Mutational analysis of a minibinder against [ribosomal protein bS18]-alanine N-acetyltransferase

The target was [ribosomal protein bS18]-alanine N-acetyltransferase, represented by this sequence: MIRTMQASDVDSVAQIEKLVQTHPWSRQQFIESLNSYQCTVIELNSKVVGFCILQPVLDEANLLLMAVDPKMQGQGLGYELLSASIDQLKNEPVQIFLEVRESNKAAIGLYEKTGFHQIDLRRNYYPTQEGGRENAVIMVKTCTDDFASLF

The starting design was a 91-residue minibinder: GLEDLLAILEEYRGRPIEAFVRILRELRRSGDARLAAEAVREVVLPMERMFEELRDEAREEGDEESYRLYRKAYVYAAENRGALRLFIRRQ

The predicted pose of the binder on its target:
């Protein structure tokens, strides 16, 4: 079940984030997100197993952060979560943007399956654990079937 | 072939966004990876650059309406370049 994130979910969400990120958001950043962004969770057996944070901006949006509990990955939950979260955006964005580590092939694959495509590569954008840097892939999804009608 | 796509550009002279959307529809309909590869080089990349230049020109002139128009067109062209490259790679 996909639903709006509540303050009571934040400890679960922060724990999932810690399992998947080298530089996780703080608990306070998640709390502040509830008032600023569209924050959703996915539940399985009444347990939060994933989250998605989208930032609407005028007629666009940014996917800021999403994760699924590593124990639950490979079951299509990421696709379900992301697709439903995008469908719930009230600003009805024309285009949605994201940035992702080039090394994160699983996430890139998920985003491609959801309809995102790579448009750019930002060299040395992300720090690595070894103290070096790696590239970011910039991806975009156009959310309308009739792009020409917007003009 | 490529000649048919280029004919669309001529048919839609002065309306490049509509031309681009029509070309993408023809590429999707064909399902032809070799045509897609030619089109990326000969049509999609040049149109992406043209939209980028028009966007930048509008920004320098303070033309907010044209800036928003050509920003969206540029992003859409870049997105479809990515989509076509993925399609080609999977063949």
């Amino acid at each position: 079940m996909i639903r709006t994130m509540q303050a009571s979910d934040v400890d679960s969400v922060a724990q999932i984030e810690k399992l998947v990120q080298t530089h996780p958001w703080s608990r306070q950043q998640f709390i502040e997100s509830l008032n600023s962004y569209q924050c959703t969770v996915i539940e399985l057996n009444s347990k939060v197993v994933g989250f998605c944070i989208l930032q609407p901006v005028l007629d666009e949006a940014n996917l800021l952060l999403m994760a699924v509990d590593p124990k639950m990955q490979g079951q299509g939950l990421g696709y379900e979560l992301l697709s439903a979260s995008i469908d719930q955006l009230k600003n009805e964005p024309v285009q949605i943007f994201l940035e992702v580590r080039e090394s994160n092939k699983a996430a890139i694959g998920l985003y491609e399956k959801t309809g995102f495509h790579q448009i750019d590569l930002r060299r040395n954008y992300y720090p690595t654990q070894e103290g070096g840097r790696e590239n970011a892939v910039i991806m975009v999804k156009t959310c309308t079937d009739d792009f020409a009608s917007l003009f | 072939g490529l000649e048919d796509l280029l004919a669309i550009l001529e048919e839609y002279r002065g309306r490049p966004i509509e031309a681009f959307v029509r070309i993408l529809r023809e590429l999707r309909r064909s399902g032809d990876a070799r045509l897609a590869a030619e089109a990326v080089r000969e049509v999609v990349l040049p149109m992406e650059r043209m939209f980028e230049e028009l966007r930048d020109e509008a920004r320098e002139e303070g033309d907010e309406e044209s800036y928003r128009l050509y920003r969206k067109a540029y992003v859409y062209a870049a997105e479809n370049r990515g989509a076509l490259r993925l399609f080609i790679r999977r063949q």

The site on the target comprised a strand surface (Q95, F97, H117 to I119 and V140 to T142), the acidic pair D59 and E60, the helical residue E112, and a C-terminal segment in which D145 and D146 precede the hydrophobic F147, A148, L150 and F151. Helix 4 of the binder lay across this site, while helix 2 met the C-terminal segment. All structures and effects on binding described here are a prediction model's presumably reasonable estimates, not measurements. Each mutant was made from, and compared with, the best design so far, called the parent.

1. Y76F removed the hydroxyl from a helix 4 tyrosine that rested against target T142 and F147. The mutant was predicted to bind much more weakly. It could not be placed reliably on the target, and the tyrosine's contacts, which included no hydrogen bond, did not explain why.

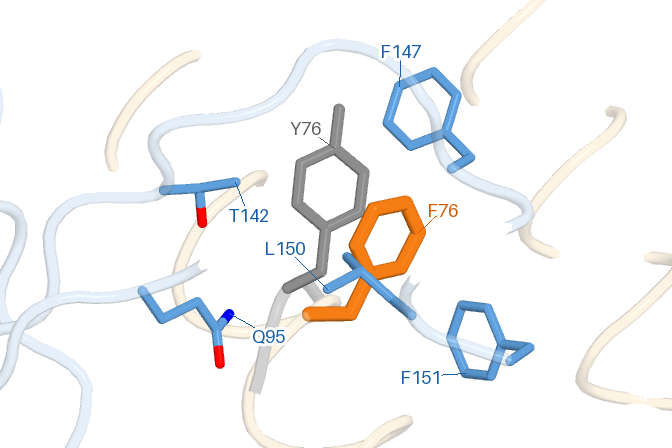
Y76F near target T142, F147 and F151, with the old side chain in gray, the new one in orange and target residues in blue. In every panel, a dashed line is a polar contact in that particular model; the discussion ignores those that don't recur across predictions.

2. I17M replaced a helix 2 isoleucine that touched target F147 and F151. It was predicted to be strongly deleterious. No dependable complex emerged, perhaps because flexible methionine supported these rings less well than branched isoleucine.

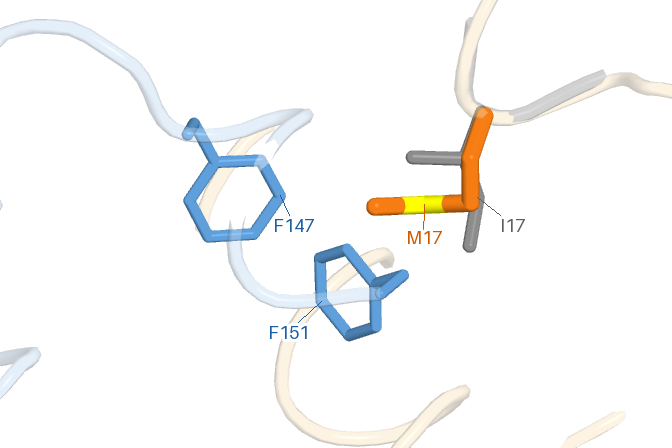
I17M superimposed on the parent's pose, beside target F147 and F151.

3. V21E+Y76F+A77M altered a helix 2 valine touching target F147 and A148, the tyrosine against target T142 and F147, and a helix 4 alanine with no persistent target contact. Predicted binding was stronger, and this mutant became the parent. E21 hydrogen-bonded to the backbone of target F147 and A148 despite the like charge of target D146 nearby. F76 kept the tyrosine's contacts, and M77 made no lasting ones. The new hydrogen bonds may have helped, but no mutation could be credited individually; the cost of Y76F evidently depended on its context or was outweighed.

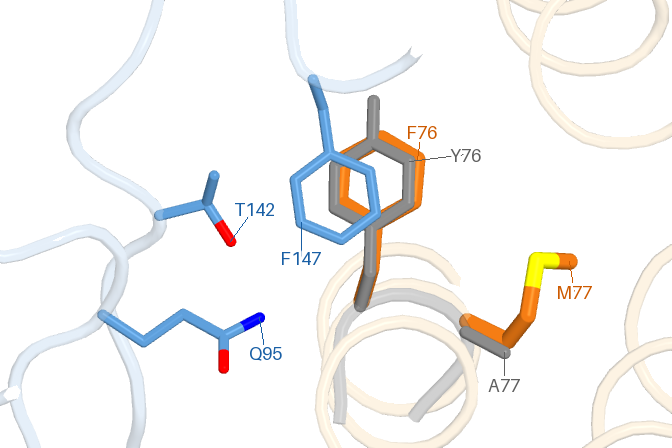
Y76F and A77M with target Q95, T142 and F147.

4. L69V+K72G+E79D shortened three helix 4 residues. L69 had touched target F151; K72 had paired with target D59, contacted V94 and F147 and made a backbone hydrogen bond to Q95; and E79 had hydrogen-bonded to target T142 amid H117, V140 and K141. The combination was predicted to impair binding severely. Its placement was uncertain, plausibly because glycine removed a salt bridge and weakened the helix.

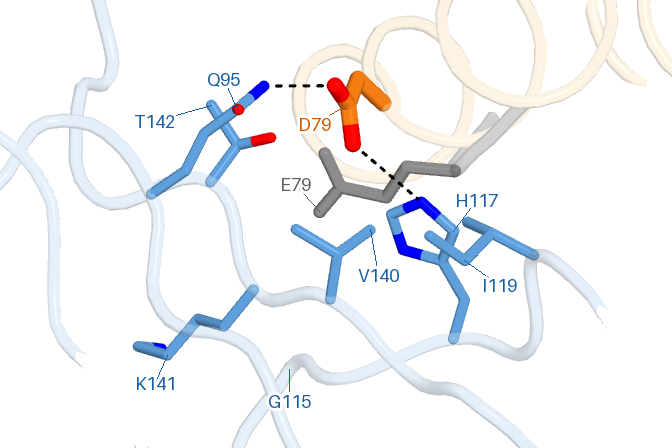
E79D among target H117, V140, K141 and T142.

5. I17M was tried in the new parent, where the isoleucine touched target A148 as well as F147 and F151. Predicted binding was again far weaker. The lack of a credible complex in either background suggested that methionine suited this position poorly.

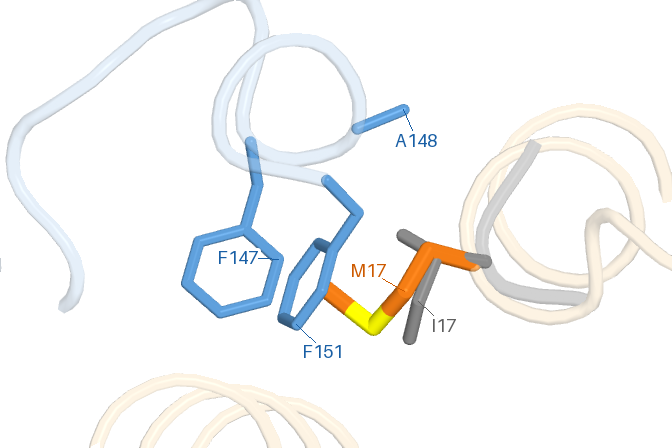
I17M overlaid on the parent's pose, with target F147, A148 and F151.

6. R71Q neutralized the helix 4 arginine that formed a salt bridge with target E60. It was predicted to be highly damaging. The binder found no well-defined position, probably because the shorter, uncharged glutamine could not replace that ion pair.

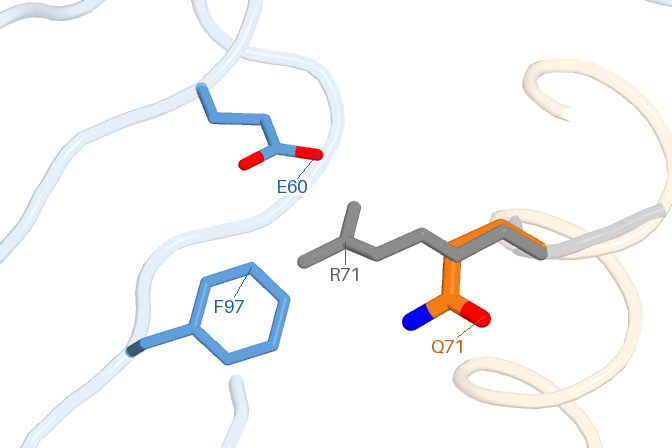
R71Q laid onto the parent's pose, near target E60 and F97.

7. L69M+V75N+A78L changed the leucine against target F151, the valine on target Q95, F97 and V140, and the alanine on target I119. The mutant was predicted to bind far more weakly, and gave no trustworthy arrangement. Polar asparagine on a largely hydrophobic patch was one likely cause, and crowding by L78 another.

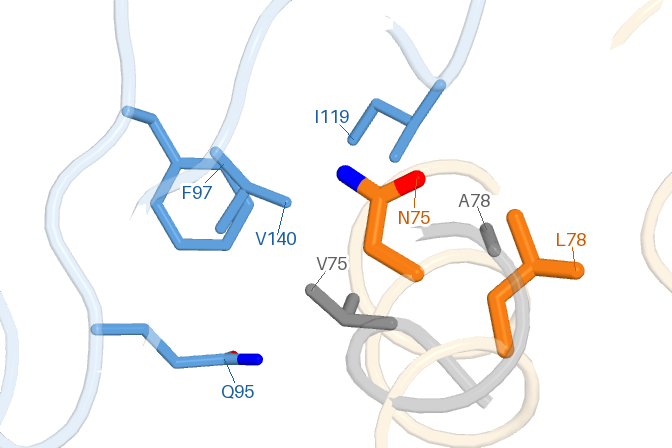
V75N and A78L facing target Q95, F97, I119 and V140.

8. E21D shortened the glutamate that hydrogen-bonded to the backbone of target F147 and A148. It was predicted to be markedly deleterious, with the binding mode left unresolved. Aspartate may have fallen short of the backbone while still being repelled by target D146.

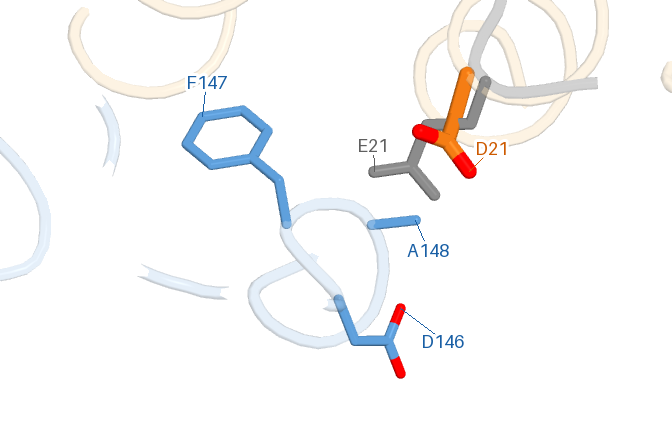
E21D superimposed on the parent's pose, beside target D146, F147 and A148.

9. I17F+R71L+K72E enlarged the isoleucine on target F147, A148 and F151 and replaced the basic partners of target E60 and D59. Predicted binding was much weaker. No convincing complex formed, consistent with the loss of the salt bridges and with repulsion between binder E72 and the target's acidic pair.

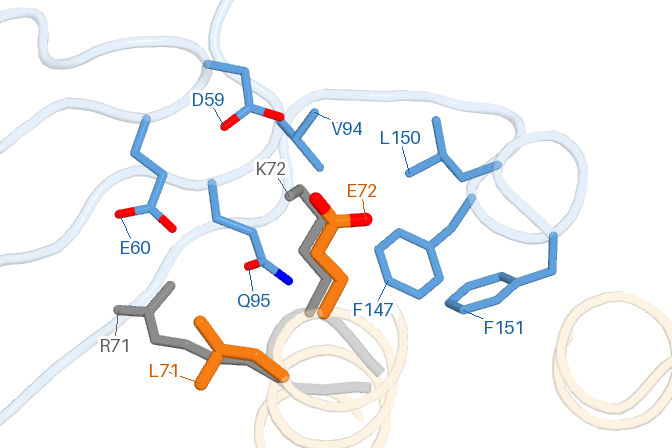
K72E and R71L overlaid on the parent's pose, near target D59, E60, V94 and F147.

10. R90E reversed a charge near the end of helix 4, where the arginine had no sustained target contact. The mutant was predicted to bind much more tightly and became the parent. E90 also stayed off the target, but contacts changed elsewhere: binder G14 gained a backbone-to-backbone hydrogen bond with target F151, binder P16 met target D145 and A148, and binder I17 left target F147, A148 and F151. The effect was presumably indirect, and the contacts did not reveal how it arose.

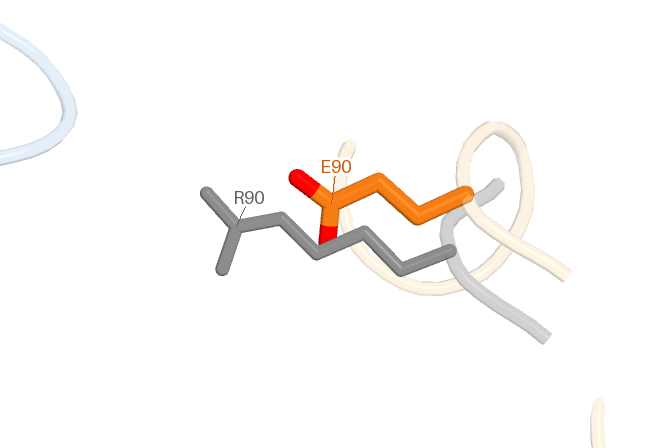
R90E, with no target residue near enough to be drawn.

11. F76W+E79D+R81K altered the ring against target T142, F147 and F151, the glutamate bonded to target T142, and the arginine bonded to the backbone of target I119. The set was predicted to impair binding greatly. W76 lost target F151, K81 made no steady contact, and the contacts newly gained by binder G14 and P16 disappeared. D79 still bonded to target T142 and added a bond to H117, so the damage may have lain in the other changes.

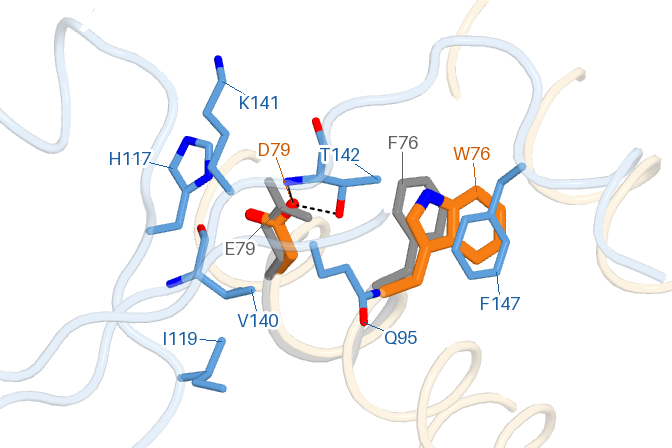
E79D and F76W with target H117, V140, T142 and F147.

12. L69V+K72N+E79L changed the leucine now on target F147 and L150, the lysine now paired with target D59 and D146, and the glutamate bonded to target T142. It was predicted to be very damaging. The complex was poorly defined, probably because asparagine cannot form salt bridges and a leucine side chain cannot hydrogen-bond.

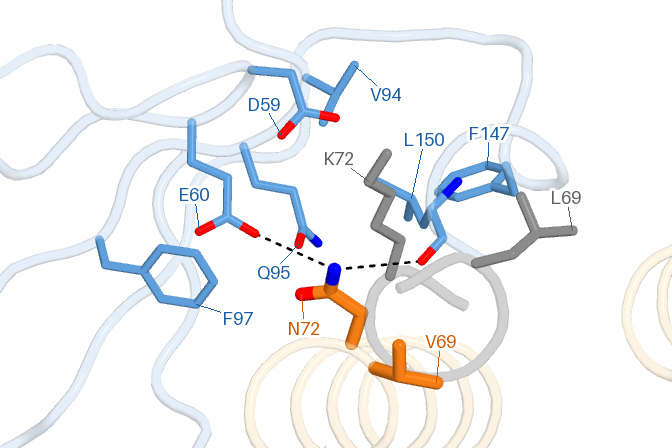
K72N and L69V near target D59, V94, F147 and L150.

13. V75L enlarged the valine seated on target Q95, F97 and V140. Predicted binding was far weaker, and no reliable docking was obtained. Since leucine is also hydrophobic, the close fit against the strands seemed to depend on size and shape.

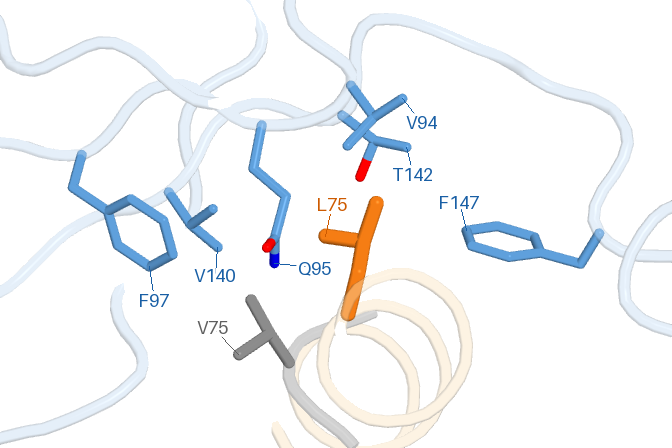
V75L against target Q95, F97 and V140.

14. G82Y placed a large ring at a helix 4 glycine that only grazed target H117 and Q118. It was predicted to be strongly deleterious. Y82 lay against target Q118, but binder E79 lost its packing on target K141 and T142 and its bond to the T142 backbone. The added bulk may have levered this part of the helix away.

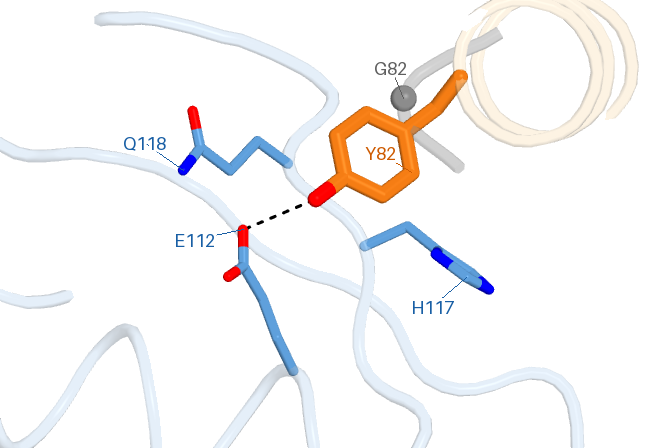
G82Y beside target E112, H117 and Q118.

15. G14T+P16L+K72L changed the loop glycine bonded to target F151, the helix 2 proline on target D145, F147, A148 and F151, and the lysine paired with target D59 and D146. The mutant was predicted to bind much more weakly. The binder shifted: T14 still bonded to the backbone of target F151, but L16 disengaged and L72 merely brushed the surface. Loss of the proline packing and of the salt bridges could each have contributed.

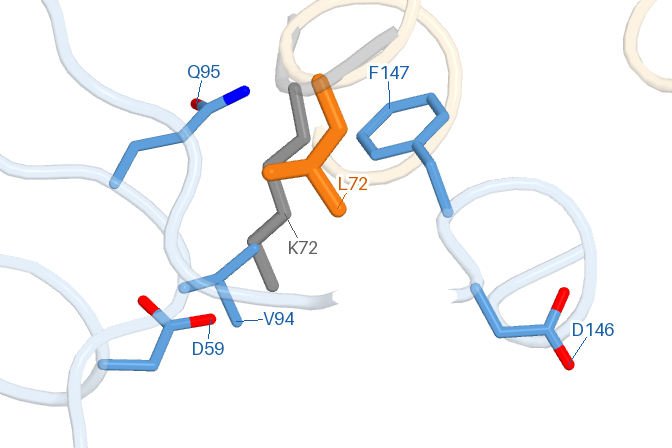
K72L with target D59, V94, Q95, D146 and F147.

16. R81S shortened the arginine that hydrogen-bonded to the backbone of target I119. It was predicted to impair binding severely, leaving the binder's position in doubt. Serine was probably too short to reach that backbone, which even lysine had not engaged in mutant 11.

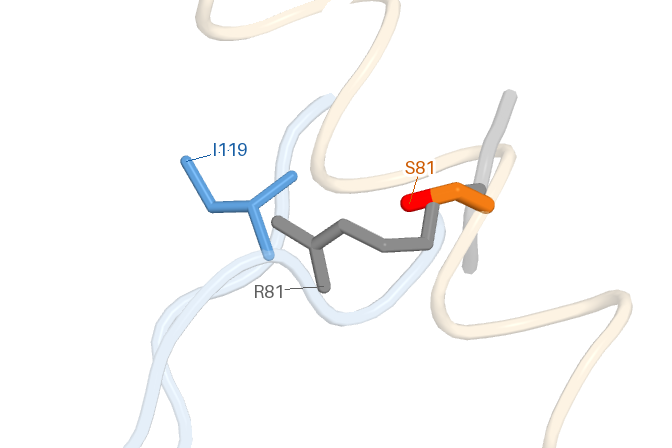
R81S laid onto the parent's pose, next to target I119.

17. R15E+F76M+E79D altered a loop arginine that skimmed target D145, the ring on target T142, F147 and F151, and the glutamate bonded to target T142. Predicted binding was much weaker. The binder moved, losing contacts at G14 and P16. E15 had no stable partner, M76 touched target F147 and L150, and D79 bonded to target H117 and T142. Repulsion from target D145 or loss of the ring may have been responsible.

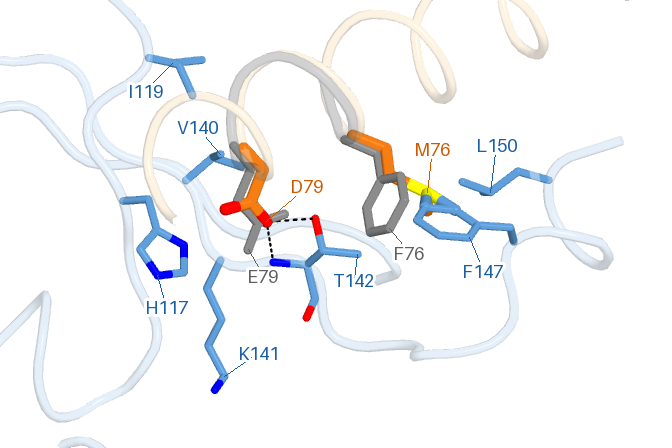
E79D and F76M among target H117, T142, F147 and L150.

The best design was mutant 10, which carried V21E+Y76F+A77M+R90E and was predicted to bind much more tightly than the starting design, with a confidently modelled interface. Its sequence was: GLEDLLAILEEYRGRPIEAFERILRELRRSGDARLAAEAVREVVLPMERMFEELRDEAREEGDEESYRLYRKAYVFMAENRGALRLFIREQ

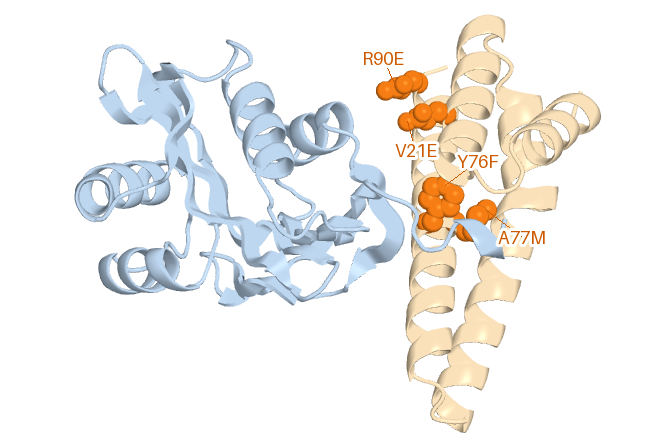
The final complex, with the target in pale blue, the binder in pale orange and side chains that differ from the start as orange spheres.

Against this target, the predictions favored a helix with basic residues at binder positions 71 and 72, facing target E60, D59 and D146, and long polar side chains at 79 and 81, where glutamate and arginine reached target T142 and the I119 backbone. They favored compact residues against the strands, particularly binder V75 and G82. The target's hydrophobic F147, L150 and F151 were accommodated by binder P16, M47, F51, L69, Y70, A73, F76 and M77, although most of these were never varied alone. In earlier parents, isoleucine was preferred to methionine at binder position 17 and glutamate to aspartate at 21; away from the interface, glutamate was preferred to arginine at 90. The predictions argued against removing the charges that faced the acidic pair, shortening the hydrogen-bonding side chains, or adding bulk where the helix lay close to the strands.